The target is a GAF domain-containing protein from Flavobacteriales.

Target sequence: MSILKSIEKNREKHKKLCDDIRKSKIYFDWVGIYWMNYSNQTLELGVFSGTPTEHVSIPFGKGVCGQVALTGETLEIGNVKEEENYIACSLETQSEIVVPIYKNGKLIGQLDIDSHSKNPFKPEDHIFLENICRSIAESI

Starting nanobody binder, numbered sequentially along the chain: QVQLVESGGGLVQAGGSLRLSCAASGFTLSSGFSAWYRQAPGKEREWVAAIGFGEDTIKYADSVKGRFTISRDNAKNTVYLQMNSLKPEDTAVYYCYVLDSGRYWGQGTQVTVSA

In silico complex, binder last:
Amino acid sequence: MSILKSIEKNREKHKKLCDDIRKSKIYFDWVGIYWMNYSNQTLELGVFSGTPTEHVSIPFGKGVCGQVALTGETLEIGNVKEEENYIACSLETQSEIVVPIYKNGKLIGQLDIDSHSKNPFKPEDHIFLENICRSIAESI
Amino acid sequence: QVQLVESGGGLVQAGGSLRLSCAASGFTLSSGFSAWYRQAPGKEREWVAAIGFGEDTIKYADSVKGRFTISRDNAKNTVYLQMNSLKPEDTAVYYCYVLDSGRYWGQGTQVTVSA
């Protein structure tokens, strides 16, 4: 089964997962999954929980998500106003963490968490979200 | 303190070549992520090329594939962008970007490609 077909079959499960993540912490204000599109060099928004965003397709290199597409490593920005390469996801966003999703050593997507608080993310949040990203990869 | 100094920009005719350099101090480039971005007048800064952590992982924007080559010289602690077959559309300020313990930008170097 292709990755694209597997993503589609798991949409409801992944949507519920985004909802559950957002409810798990008061400072998780938006949760979404972006999938890598290497043909277009873009991140394409899949499912999400929270206010709809206009950033449904993000070029590689642009914003926090676009930087993770290049580095393949978790990136946390505690205060987005300090980031020169930032895309405003909403007027209320103050911080962001983006965690890569790897399957068989290949970067296939990323989990994106926005917060309305500055510097809200804890070290245990990194571990929690990384474990979730492994589960997402296993489901595909 | 991390410091990045770009050089090698200039004016060149379409079809020509330039080599940009980004010399780093305050950290070792081979252990970090380096990239080139560019910003044309009135446009947002966009990614051009990247060279990744540890073992080389090299990526290019589609607009420059086959024409630009990113490389790193660990002995000189310098990342390069070799730009061949230049087009007027490549005219921009080119910025070096490094991710190590922090996120660092160089001051930029102007590249102008005349028709």

The structures and binding effects that follow may be plausible, but all are computed and none is measured.

## F to S at position 53

The binder's F53, in CDR2, lies against target T71 and E73. With serine there, the complex is likely looser than with the starting design, which stays. No reliable pose emerges; serine may be too short to reach these residues.

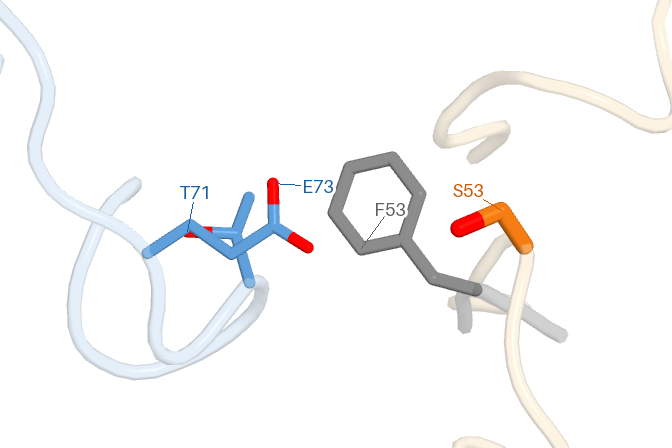
F to S at position 53 beside target T71 and E73, with the old side chain gray, the new one orange and target residues blue. Each close-up shows one of several predicted models, with close polar atoms joined by dashes; a bond that most other predictions lack is treated as absent in the text.

## Y to F at position 97

The binder's Y97, in CDR3, rests on target Q67 and hydrogen-bonds to it. Phenylalanine seems to hurt predicted binding and is dropped. The mutant's placement is uncertain, but since only a hydroxyl is removed, a polar tip probably matters here.

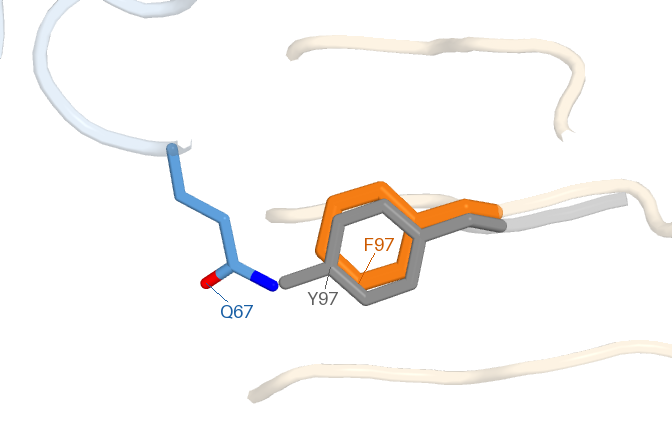
Y to F at position 97, with target Q67.

## D to K at position 100

The binder's D100, in CDR3, has no stable contact with the target. The lysine mutant is predicted to outperform the starting design and becomes the best design so far. Lysine finds no lasting partner either, so contacts do not explain the gain. Reversing the charge may suit the acidic target surface around E83.

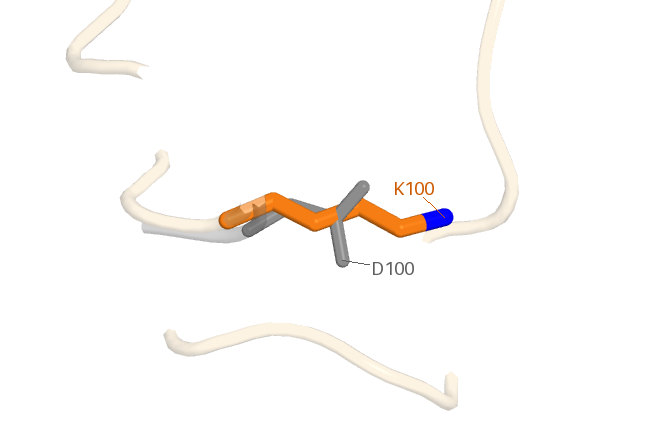
D to K at position 100, with no target residue close enough to draw.

## F to D at position 33

In CDR1, the binder's F33 covers target L70 and T71. For predicted binding, aspartate is strongly detrimental and is discarded. No dependable pose results, plausibly because a small charged group cannot replace a ring against leucine.

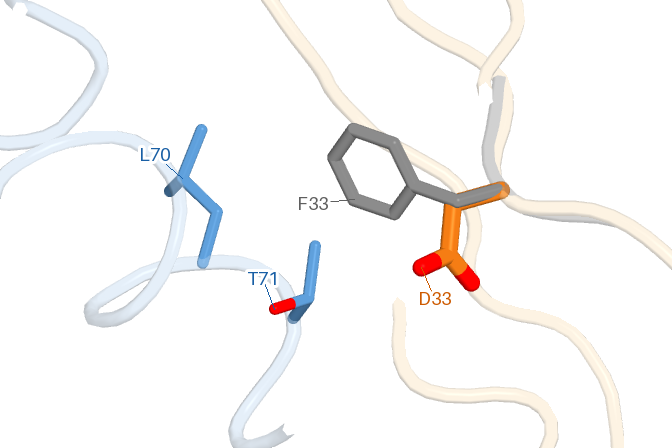
F to D at position 33, laid onto the earlier pose, with target L70 and T71.

## F to R at position 53

In the best design so far, the binder's F53 touches only target E73. Arginine leaves the modelled hold tighter and is carried forward. It forms a salt bridge with E73, and its length and positive charge likely suit that carboxylate better than a ring does.

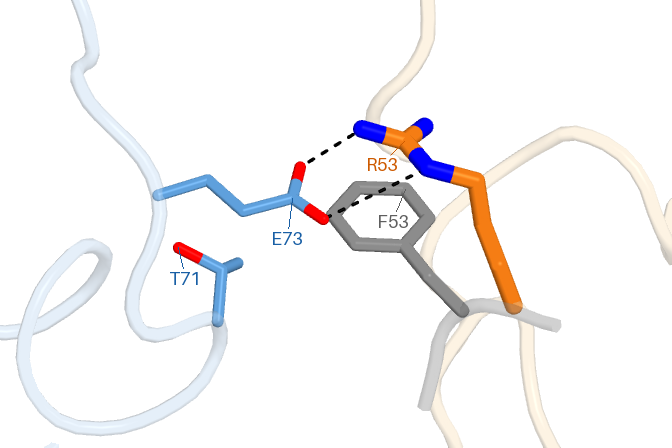
F to R at position 53, with target T71 and E73.

## L to N at position 99

The binder's L99, in CDR3, sits against target L75. With asparagine, the complex is expected to be looser than with the best design so far, so leucine stays. Asparagine hydrogen-bonds to target Q67, which apparently fails to repay the lost hydrophobic contact.

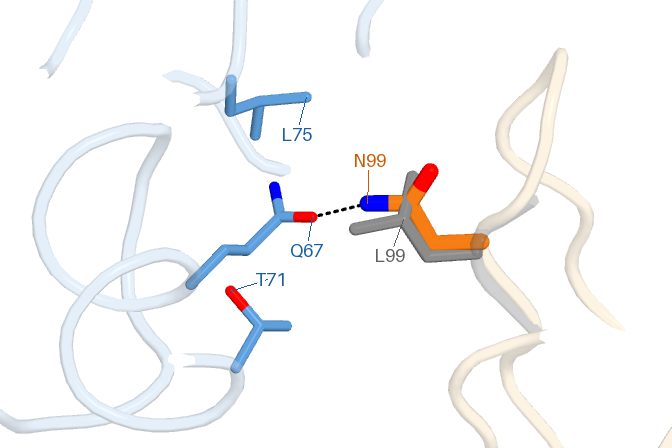
L to N at position 99, with target Q67, T71 and L75.

## F to D at position 33, with R53

The binder's F33 still lies on target L70 and T71, now in a design carrying R53. Aspartate seems to hurt predicted binding badly and is not kept. The pose is again unresolved, suggesting that the added salt bridge cannot compensate for losing the ring.

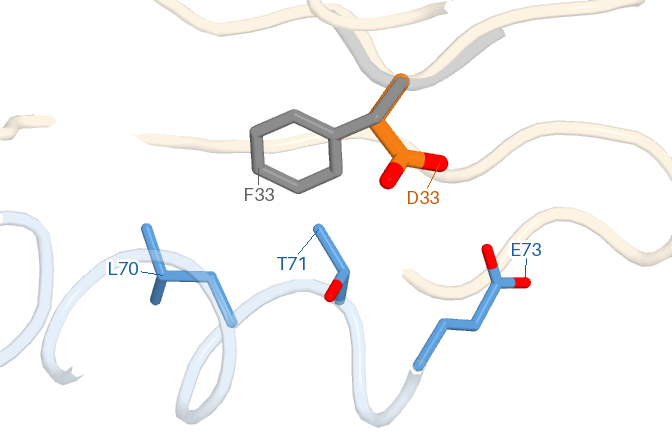
F to D at position 33, laid onto the earlier pose, with target L70, T71 and E73.

## Y to K at position 97

The binder's Y97 still touches and hydrogen-bonds to target Q67. The lysine mutant outperforms the best design so far in predicted binding and replaces it. K97 forms a salt bridge with target E83, and binder L99 settles onto target Q67, L70 and T71. Meanwhile, binder F33 leaves target L70, and binder R103 stops resting on target I77 and E83. The charge pair and the repacked leucine may both contribute.

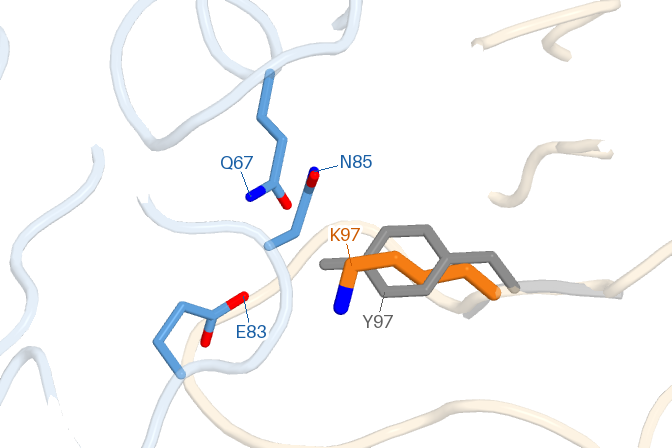
Y to K at position 97, with target Q67, E83 and N85.

## F to D at position 33, with K97

The binder's F33 now contacts target T71 and E73. As far as computed binding goes, aspartate is again highly detrimental, and phenylalanine remains. The mutant cannot be placed with confidence. Besides giving up the packing, it may be repelled by E73.

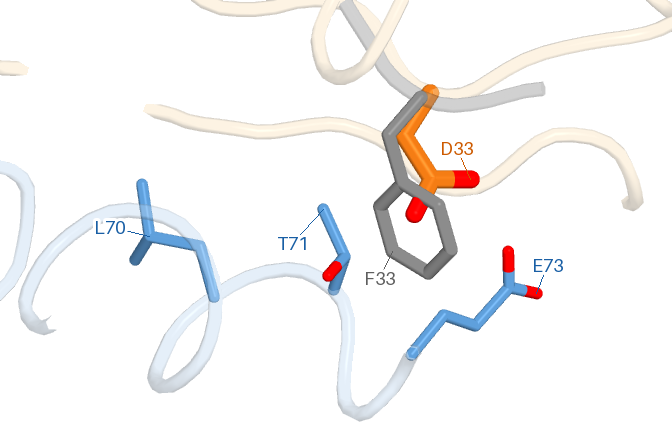
F to D at position 33, with target L70, T71 and E73.

## L to E at position 99

The binder's L99 now nestles against target Q67, L70 and T71. Glutamate leaves the predicted hold much looser and is rejected. It only grazes target Q67, T71 and L75, probably because a charge fits this partly hydrophobic patch poorly.

Elsewhere, binder K59 stops packing on target L70, and binder G102 and R103 lose contacts with target E83 and E82, respectively. Gains by binder F33, R45 and K97, with target L70, E84 and Q67 in that order, apparently fall short.

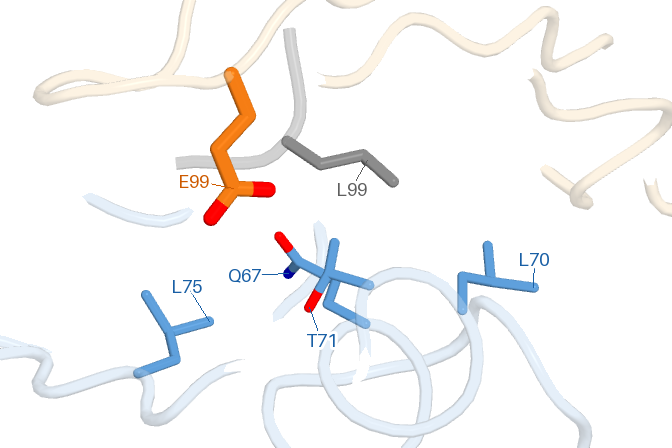
L to E at position 99, with target Q67, L70, T71 and L75.

## G to K at position 102

The backbone of binder G102, in CDR3, hydrogen-bonds to target E83. With lysine, the complex is likely looser than with the best design so far, so glycine stays. That bond disappears, as does one from binder D62 to target Q41, and lysine gains no steady partner. The loop may need glycine's flexibility.

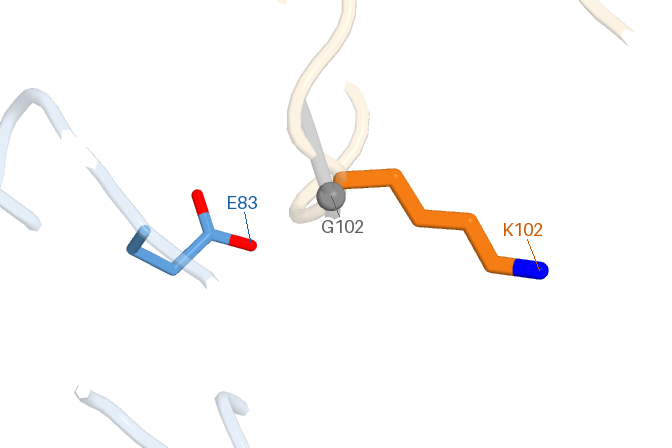
G to K at position 102, with target E83.

## S to M at position 34

The binder's S34, in CDR1, makes no persistent target contact. Methionine seems neutral for predicted binding and is not adopted. It does not engage the target either, which probably explains the indifference.

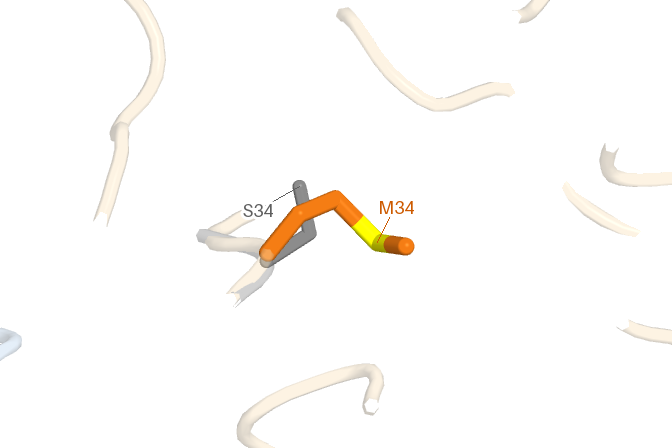
S to M at position 34, with no target residue close enough to draw.

## L to V at position 29

The binder's L29, also in CDR1, has no regular partner on the target. The valine mutant roughly matches the best design so far in modelled binding, and leucine is retained. Valine likewise makes no steady contact, so this conservative substitution presumably leaves the interface undisturbed.

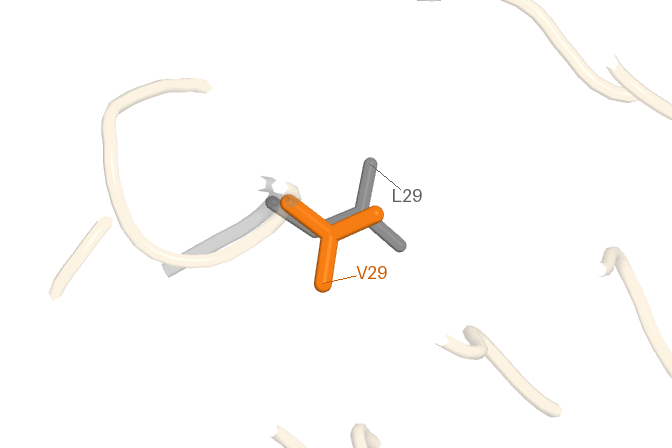
L to V at position 29, with no target residue close enough to draw.

## F to Y at position 33

The binder's F33 rests on target T71 and E73. For predicted binding, tyrosine is about neutral, so phenylalanine stays. Y33 keeps the same contacts, suggesting that the ring does the work and the hydroxyl adds little.

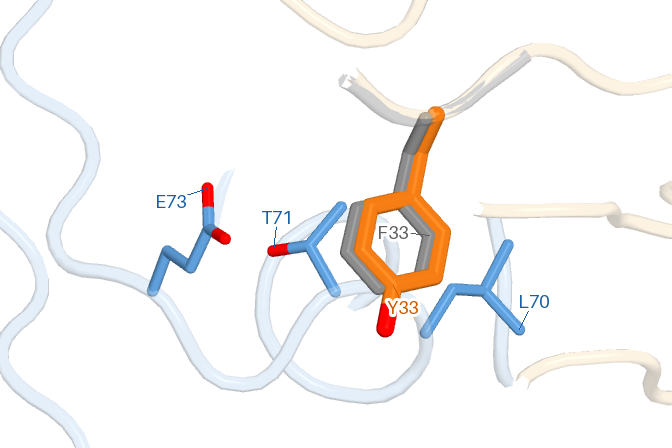
F to Y at position 33, with target L70, T71 and E73.

## K to F at position 59

The binder's K59, in CDR2, lies along target L70 and hydrogen-bonds to its backbone. Phenylalanine leaves the expected hold far looser and is discarded. No trustworthy pose emerges. A ring cannot donate that hydrogen bond and may be too bulky here.

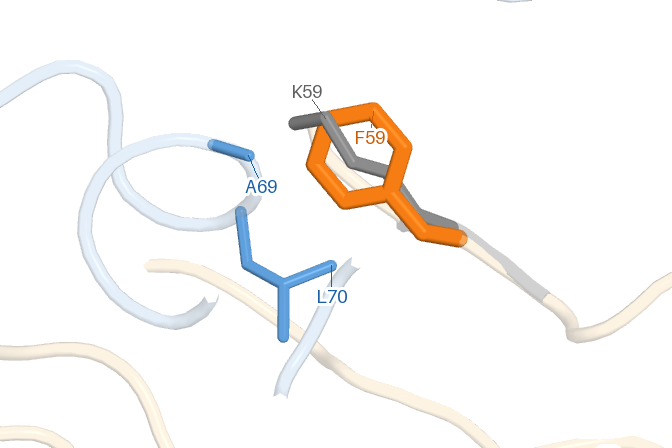
K to F at position 59, with target A69 and L70.

## What the predictions favor

The best design overall carries F to R at position 53, Y to K at position 97 and D to K at position 100. It has a confidently modelled interface and is predicted to bind far better than the starting design.

Final sequence: QVQLVESGGGLVQAGGSLRLSCAASGFTLSSGFSAWYRQAPGKEREWVAAIGRGEDTIKYADSVKGRFTISRDNAKNTVYLQMNSLKPEDTAVYYCKVLKSGRYWGQGTQVTVSA

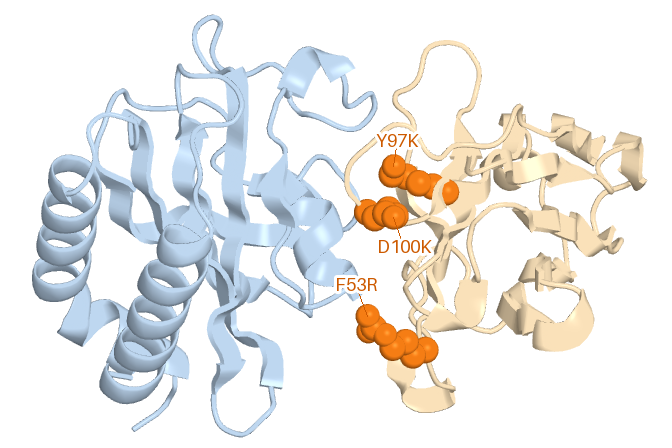
The whole final complex, with the target pale blue, the binder pale orange and the side chains that differ from the start as orange spheres.

The predictions favor long, positive side chains at binder positions 53 and 97, paired with target E73 and E83. They also prefer lysine to aspartate at 100, despite its lack of steady contact. Around target L70 and T71, they favor an aromatic ring at binder position 33, leucine at 99 and lysine at 59. Glycine at 102 preserves a backbone bond to target E83.

Other contacts are untested by substitution: binder Y37 and W47 around target G61, binder E44 with target K62, binder Y60 and D62 with target Q41, and binder R103 and W105 around target E84.

In the binder, the predictions argue against aspartate at 33, asparagine or glutamate at 99, serine at 53, phenylalanine at 59 or 97, and lysine at 102. Positive charge appears to help only in particular places, and a new hydrogen bond need not be worth the packing it replaces.